The target was a DUF1488 family protein from Comamonas: MDQMDAGATYAMSPRRVVFEYQANNEARSAAISGDALERLTGAKDLAGAQQSLEAYRAHWQEIHGLAATKHDQGQEPVVIRVGDIPAS

The starting binder was an antibody Fv: VH: EVKLQESGGGLVQPGGSLKLSCATSGFTFSSYDMYWVRQTPEKRLEWVAYIRADGSVTYYPDTVKGRFTISRDNAKNTLYLQMSRLKSEDTAMYYCARLIEGYDGWYWGQGTTVTVSS VL: DIVLTQSPSSLSASLGDTITITCHASQNVENYLSWYQQKPGNIPKLLIYKASNLYTGVPSRFSGSGSGTGFTLTISSLQPEDIATYYCQQNFSFPLTFGGGTKLEIK

In silico complex, binder last:
Amino acid sequence: MDQMDAGATYAMSPRRVVFEYQANNEARSAAISGDALERLTGAKDLAGAQQSLEAYRAHWQEIHGLAATKHDQGQEPVVIRVGDIPAS
Amino acid sequence: EVKLQESGGGLVQPGGSLKLSCATSGFTFSSYDMYWVRQTPEKRLEWVAYIRADGSVTYYPDTVKGRFTISRDNAKNTLYLQMSRLKSEDTAMYYCARLIEGYDGWYWGQGTTVTVSS
Amino acid sequence: DIVLTQSPSSLSASLGDTITITCHASQNVENYLSWYQQKPGNIPKLLIYKASNLYTGVPSRFSGSGSGTGFTLTISSLQPEDIATYYCQQNFSFPLTFGGGTKLEIK
Repeated sequence: MDQMDAGATYAMSPRRVVFEYQANNEARSAAISGDALERLTGAKDLAGAQQSLEAYRAHWQEIHGLAATKHDQGQEPVVIRVGDIPAS
Repeated sequence: EVKLQESGGGLVQPGGSLKLSCATSGFTFSSYDMYWVRQTPEKRLEWVAYIRADGSVTYYPDTVKGRFTISRDNAKNTLYLQMSRLKSEDTAMYYCARLIEGYDGWYWGQGTTVTVSS
Repeated sequence: DIVLTQSPSSLSASLGDTITITCHASQNVENYLSWYQQKPGNIPKLLIYKASNLYTGVPSRFSGSGSGTGFTLTISSLQPEDIATYYCQQNFSFPLTFGGGTKLEIK
């Protein structure tokens, strides 16, 4: 059963949120880049840890879904980048 | 090796302007967010500007907002700080800084001194 | 703005002592707090990031602890090279802010 990672962390270099997610009863680690997070959420400029983590927590289900898709495509480690975000 | 070399400091009267430069080498400058940090004569450390790698986002503390402008020229691997309406409180050693990959900390340049005095 | 208040502002101790320096944040910064060491005449050097993780090459006699609003830097078995001013710095939210520093002298 997957759930929002309350222990997700922010890293400054490169800007990203690192999180764990569940897929096929396995815990996996992934990241979403700051640029990808902004694109996904529509946020103009996520600044620092507080805003980036809040954006992750508000959109965690879609973010975990993208991570699972990239993992199924054979990517390790999984990093969700701007190119992974569907154009709206 | 990472190199950060500031220049452009000097003595200026209150109300004056200066433009600081930070020449960089030893890394892909366009891939890194950049910062300016200053240290006052009283040894207080203050962050004063941030710019994203592509230049699209800048941030400033209220103490300098509206008076300082950070910019970058990625083709020249150079970071800038335009300072205007300078006050005596702006007297400090000014450092450009880049994040250390994988850690929440900075590589610091050697600094350039700005003195605002009548 | 998140204000960081360091205590004490200065400290004198003997070689071999264990000392602690505290940093209080005016708002919750989770664990996004770093410690810097600035030796006389030098630029600041990262010691600890994310509250408790030692930067590469930092001796294990340095340790950090805390989360939320209260943080501690501990230096055990003080050495002569530990003469420095120590700063905390939060990177949880902009504006990024520093503590006022703690000047350490060794008797």

The site combined a strand and loop spanning T9 to R15 with helical and loop residues between D35 and R57. Initially, VH covered M12, S13, R15, E38 and D45 to A47, while VL lay mainly over Y10, A47 to Q50, L53 and R57. Binder residues are prefixed VH or VL and numbered sequentially along each chain; unprefixed residues are the target's. All structures and outcomes were predicted computationally, and binding was never measured.

The first variant, VH G102→L, replaced a CDR-H3 glycine whose backbone hydrogen-bonded to that of S13. It ranked far worse than the starting design and could not be placed reliably on the target. Such a close backbone approach may have required glycine's small size or flexibility.

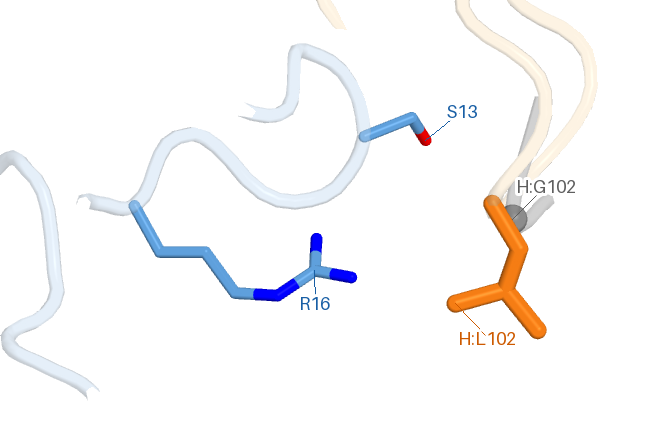
VH G102→L near S13 and R16, with the old residue gray, the new one orange and target residues blue. The close-ups each come from a single predicted structure, whose polar contacts are dashed; only those that persist from model to model count as bonds in the text.

VL Y32→I removed a CDR-L1 tyrosine that rested against Y10, A49 and L53 and hydrogen-bonded to the Y10 backbone. The ranking hardly moved, and the starting design remained the current lead. Isoleucine only grazed those residues, and VL F92 lost contact with A49, so the contacts did not explain the tolerance.

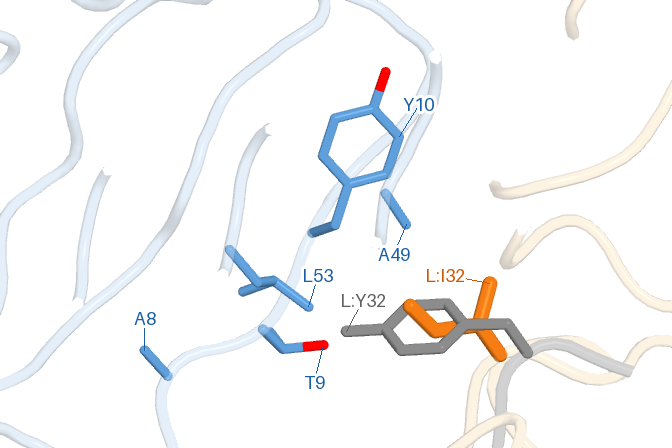
VL Y32→I with A8, T9, Y10, A49 and L53.

In CDR-H3, VH L99→D put a carboxylate where leucine had touched M12 and S13. This variant ranked about level with the current lead and was not kept. Aspartate retained M12 and hydrogen-bonded to S13, which VH Y32 now also touched. These gains may have been offset by the cost of partly burying a charge.

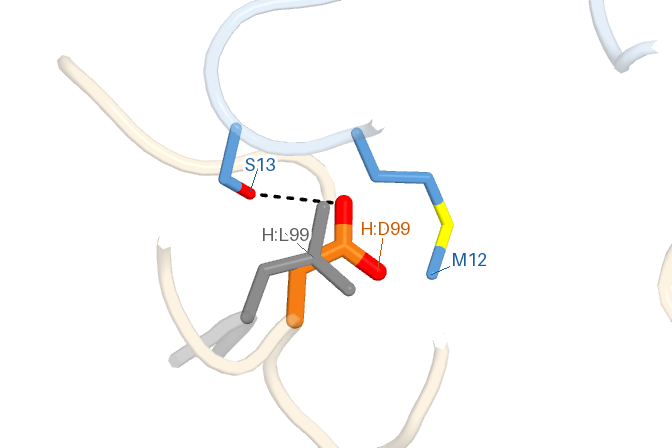
VH L99→D beside M12 and S13.

VL Y32→F deleted the hydroxyl from the tyrosine that bonded to the Y10 backbone. It ranked better and became the current lead. The hydrogen bond was gone, but the ring still lay against Y10, A49 and L53. Together with the isoleucine result, this suggested that the largely nonpolar patch rewarded a ring, while the hydroxyl cost more to bury than its bond returned.

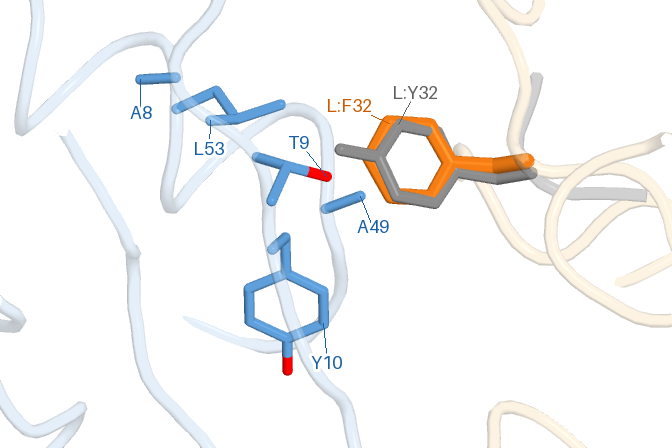
VL Y32→F with A8, T9, Y10, A49 and L53.

VH E101→G removed a CDR-H3 side chain that only brushed S13. The variant ranked worse. Contact with S13 stayed marginal, but VH R52 lost its hydrogen bond to the L46 backbone and VL N91 parted from M12. Added loop flexibility may have unsettled this version of the interface.

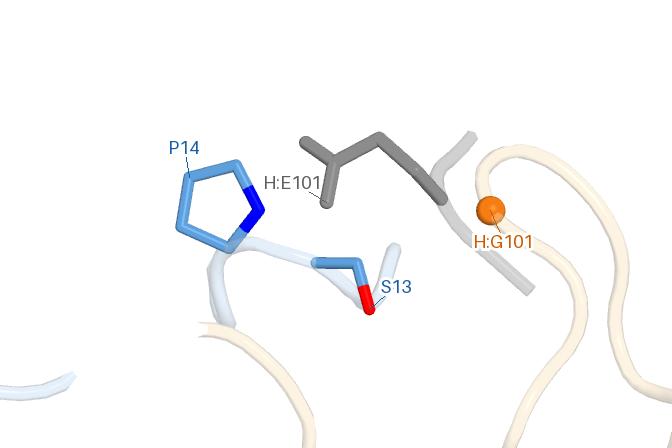
VH E101→G near S13 and P14.

VH D33→E + VH Y59→R + VH D104→M altered all three VH loops. In the current lead, VH D33 only skimmed its original salt-bridge partner R15, VH Y59 bonded to the D45 backbone and touched A47, and VH D104 lay against M12. The combination ranked better and was carried forward. VH E33 met M12, VH R59 kept the backbone bond, and VH M104 made no consistent contact. VH Y103 settled onto Y10 and M12, and VH Y32 replaced VH L99 against S13, while VL N91 lost M12 and VL F92 lost its backbone bond to A49. Repacking around M12 plausibly helped, though this variant could not apportion the credit.

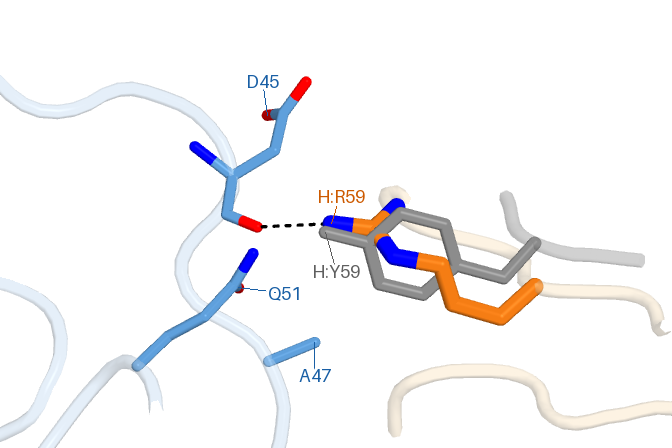
VH Y59→R with D45, A47 and Q51.

VH R59→Y restored the CDR-H2 tyrosine in place of the arginine bonded to the D45 backbone. The reversion ranked worse. Tyrosine hydrogen-bonded to D45 and touched both D45 and A47, but the bond from VH R52 to L46 disappeared. Arginine therefore contributed in this background, perhaps because its charge complemented the acidic D45.

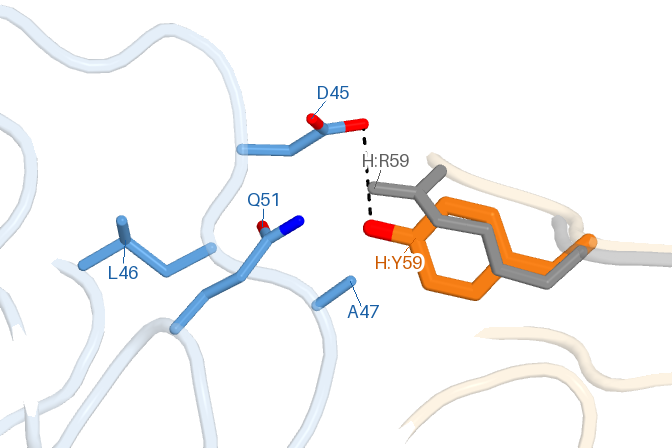
VH R59→Y with D45, L46, A47 and Q51.

VH E101→G was then made in the updated lead, where the glutamate still only grazed S13. This time the ranking was essentially unchanged, and the mutation was not retained. Glycine had no persistent contact, while VH R59 gained a salt bridge to D45. The earlier penalty apparently depended on the surrounding sequence.

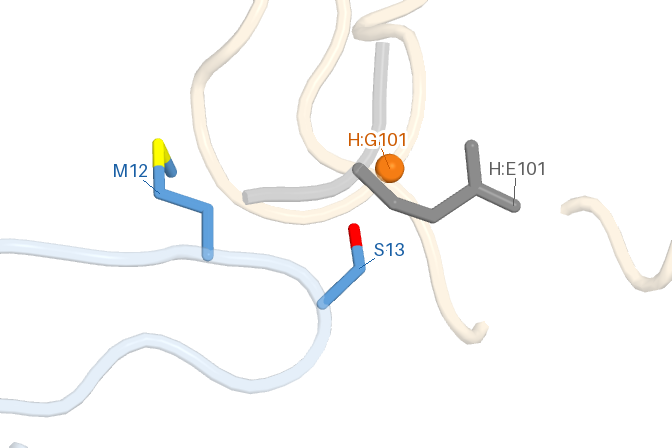
VH E101→G near M12 and S13.

VH R52→F replaced a CDR-H2 arginine that formed a salt bridge with E38, bonded to the L46 backbone and lay against R15 despite their like charges. It ranked worse. Phenylalanine touched R15 and A47 but could make neither polar interaction, a loss that probably outweighed any relief from repulsion.

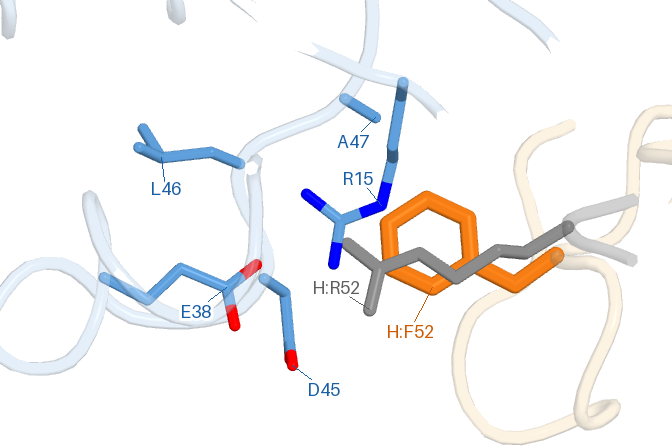
VH R52→F with R15, E38, D45, L46 and A47.

VH S31→Q + VH E33→V + VH E101→M changed two residues at the fringe of S13, along with VH E33, which contacted M12. The variant ranked far worse, and no dependable binding arrangement emerged. Losing VH E33 or removing two negative charges near R15 might have been responsible, but the mutations were not tested separately.

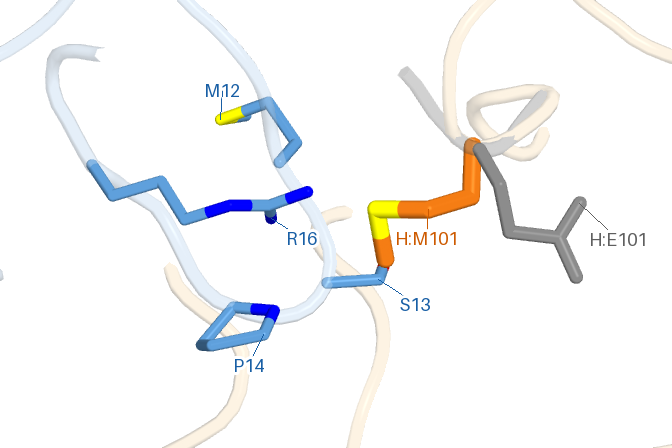
VH E101→M, overlaid on the earlier design's pose, with M12, S13, P14 and R16.

VH L99→W enlarged a side chain that rested on M12. A far worse ranking followed. Tryptophan touched M12 and S13, and VH E101 gained a salt bridge to R16, but VH Y103 left Y10 and M12 and VL K50 lost a hydrogen bond to T9. The bulky indole probably displaced its neighbors from the strand.

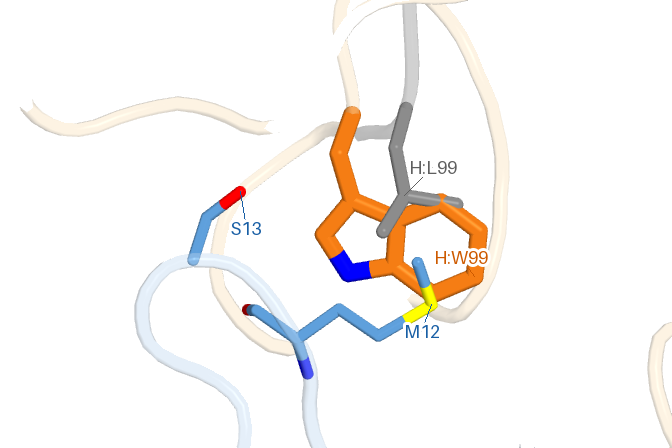
VH L99→W beside M12 and S13.

VH R52→K + VH Y103→W + VL E30→R changed, respectively, the partner of E38 and L46, the ring on Y10 and M12, and the salt-bridge partner of R57. This set ranked far worse and left the binder's position uncertain. Repulsion between VL R30 and R57 was one possible cause, as were lysine's shorter reach and tryptophan's bulk.

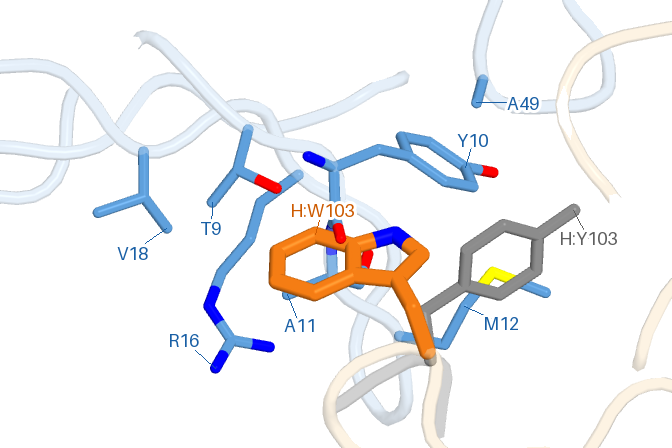
VH Y103→W, overlaid on the earlier design's pose, with T9 to M12, R16, V18 and A49.

Next came VH S31→L + VH Y103→L + VL K50→T. The serine had brushed S13, the tyrosine had covered Y10 and M12, and the lysine had hydrogen-bonded to T9 and the Y10 backbone. The result ranked worse than the current lead. VH L31 remained peripheral, and neither VH L103 nor VL T50 held a lasting contact. VH M104 reached Y10, which apparently did not make up for the losses along the strand.

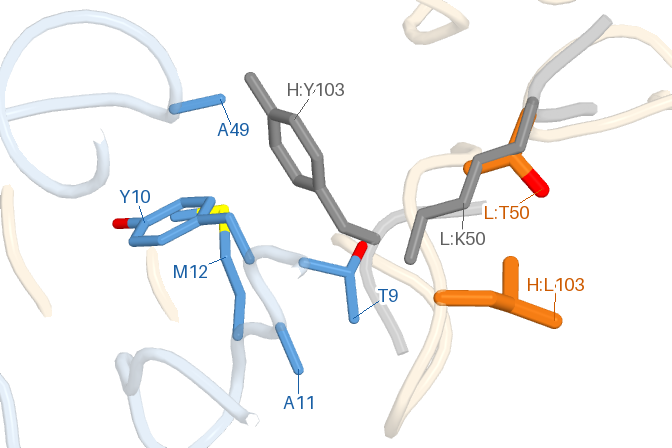
VH Y103→L + VL K50→T with T9 to M12 and A49.

In CDR-L3, VL F92→L replaced a residue that lay against A49 and Q50 and shared a backbone hydrogen bond with Q50. This single mutation ranked far worse. Leucine made only glancing contact with Q50 and E54; farther away, VH E33 lost M12 and VH Y103 lost Y10 and M12. The ring seemed to help seat the whole Fv.

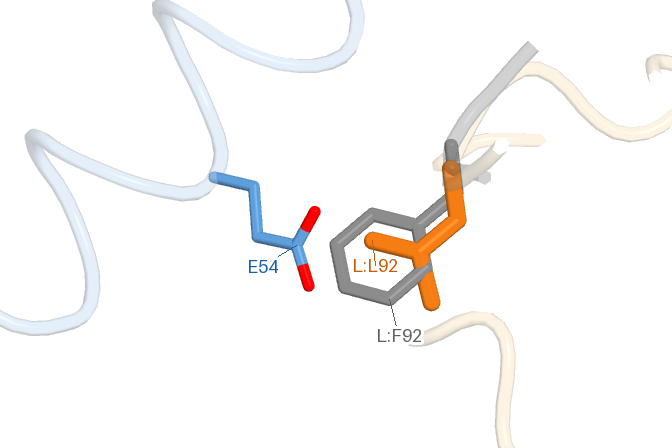
VL F92→L near E54, with the old binder overlaid on the new pose.

VH L99→D was repeated in the current lead, where the leucine touched only M12. It ranked better and was retained. Aspartate again contacted M12 and hydrogen-bonded to S13. In addition, VH E33 reached R15, VH Y103 reached A11, and VH G102 formed a backbone hydrogen bond with M12. Since the same mutation had been neutral in the starting design, the intervening changes probably allowed CDR-H3 to settle more closely around it.

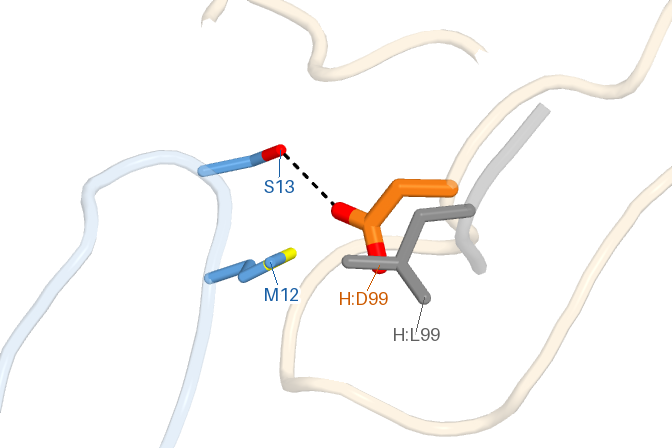
VH L99→D with M12 and S13.

VH V57→D + VH G102→V + VH Y103→M replaced the valine against D45, the glycine bonded to M12 and the ring spanning Y10 to M12. The variant ranked far worse, with no trustworthy placement on the target. Repulsion from D45, crowding at the glycine position and loss of aromatic packing could each have contributed.

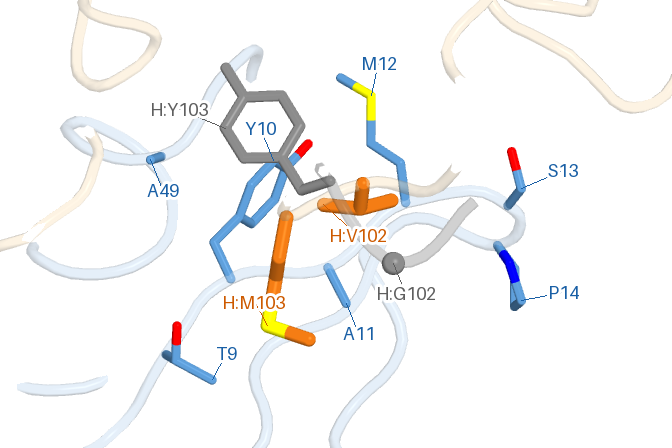
VH G102→V + VH Y103→M, overlaid on the earlier design's pose, with T9 to P14 and A49.

The best design carried VH D33→E + VH Y59→R + VH L99→D + VH D104→M + VL Y32→F. It ranked far better than the start, and its interface was predicted with confidence.

Its sequence was: VH: EVKLQESGGGLVQPGGSLKLSCATSGFTFSSYEMYWVRQTPEKRLEWVAYIRADGSVTRYPDTVKGRFTISRDNAKNTLYLQMSRLKSEDTAMYYCARDIEGYMGWYWGQGTTVTVSS VL: DIVLTQSPSSLSASLGDTITITCHASQNVENFLSWYQQKPGNIPKLLIYKASNLYTGVPSRFSGSGSGTGFTLTISSLQPEDIATYYCQQNFSFPLTFGGGTKLEIK

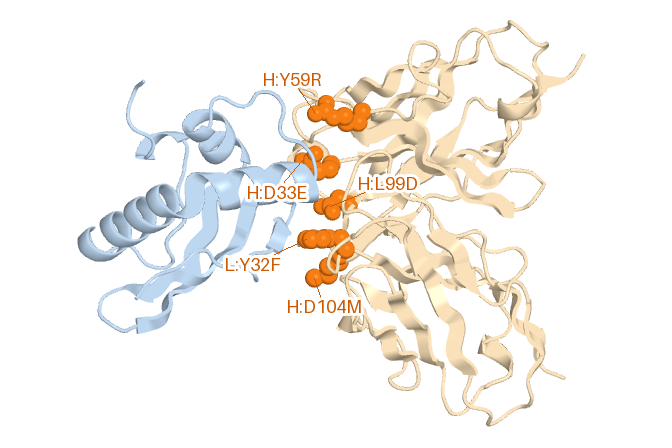
The final complex, with the target pale blue, the binder pale orange and side chains that differ from the start as orange spheres.

Overall, the predictions favored aromatic rings on the target's nonpolar surface: VL F32 against Y10, A49 and L53, VL F92 against A49 and Q50, and probably VH Y103 across Y10 to M12, although it was only changed in combinations. Beside M12 and S13 they favored compact residues, with glycine at VH 102 and, once the other retained mutations were present, aspartate at VH 99. Arginines at VH 52 and VH 59 suited the acidic E38 and D45 and the nearby backbone. VH E33 on M12 and R15, VL K50 on T9 and Y10, and VL E30 opposite R57 also belonged to the preferred interface, though their individual contributions were not isolated. The predictions disfavored added bulk at VH 99 or VH 102, aromatic replacements for either arginine, and loss of the ring at VL 92. Less directly, they also argued against placing like charges opposite D45 or R57.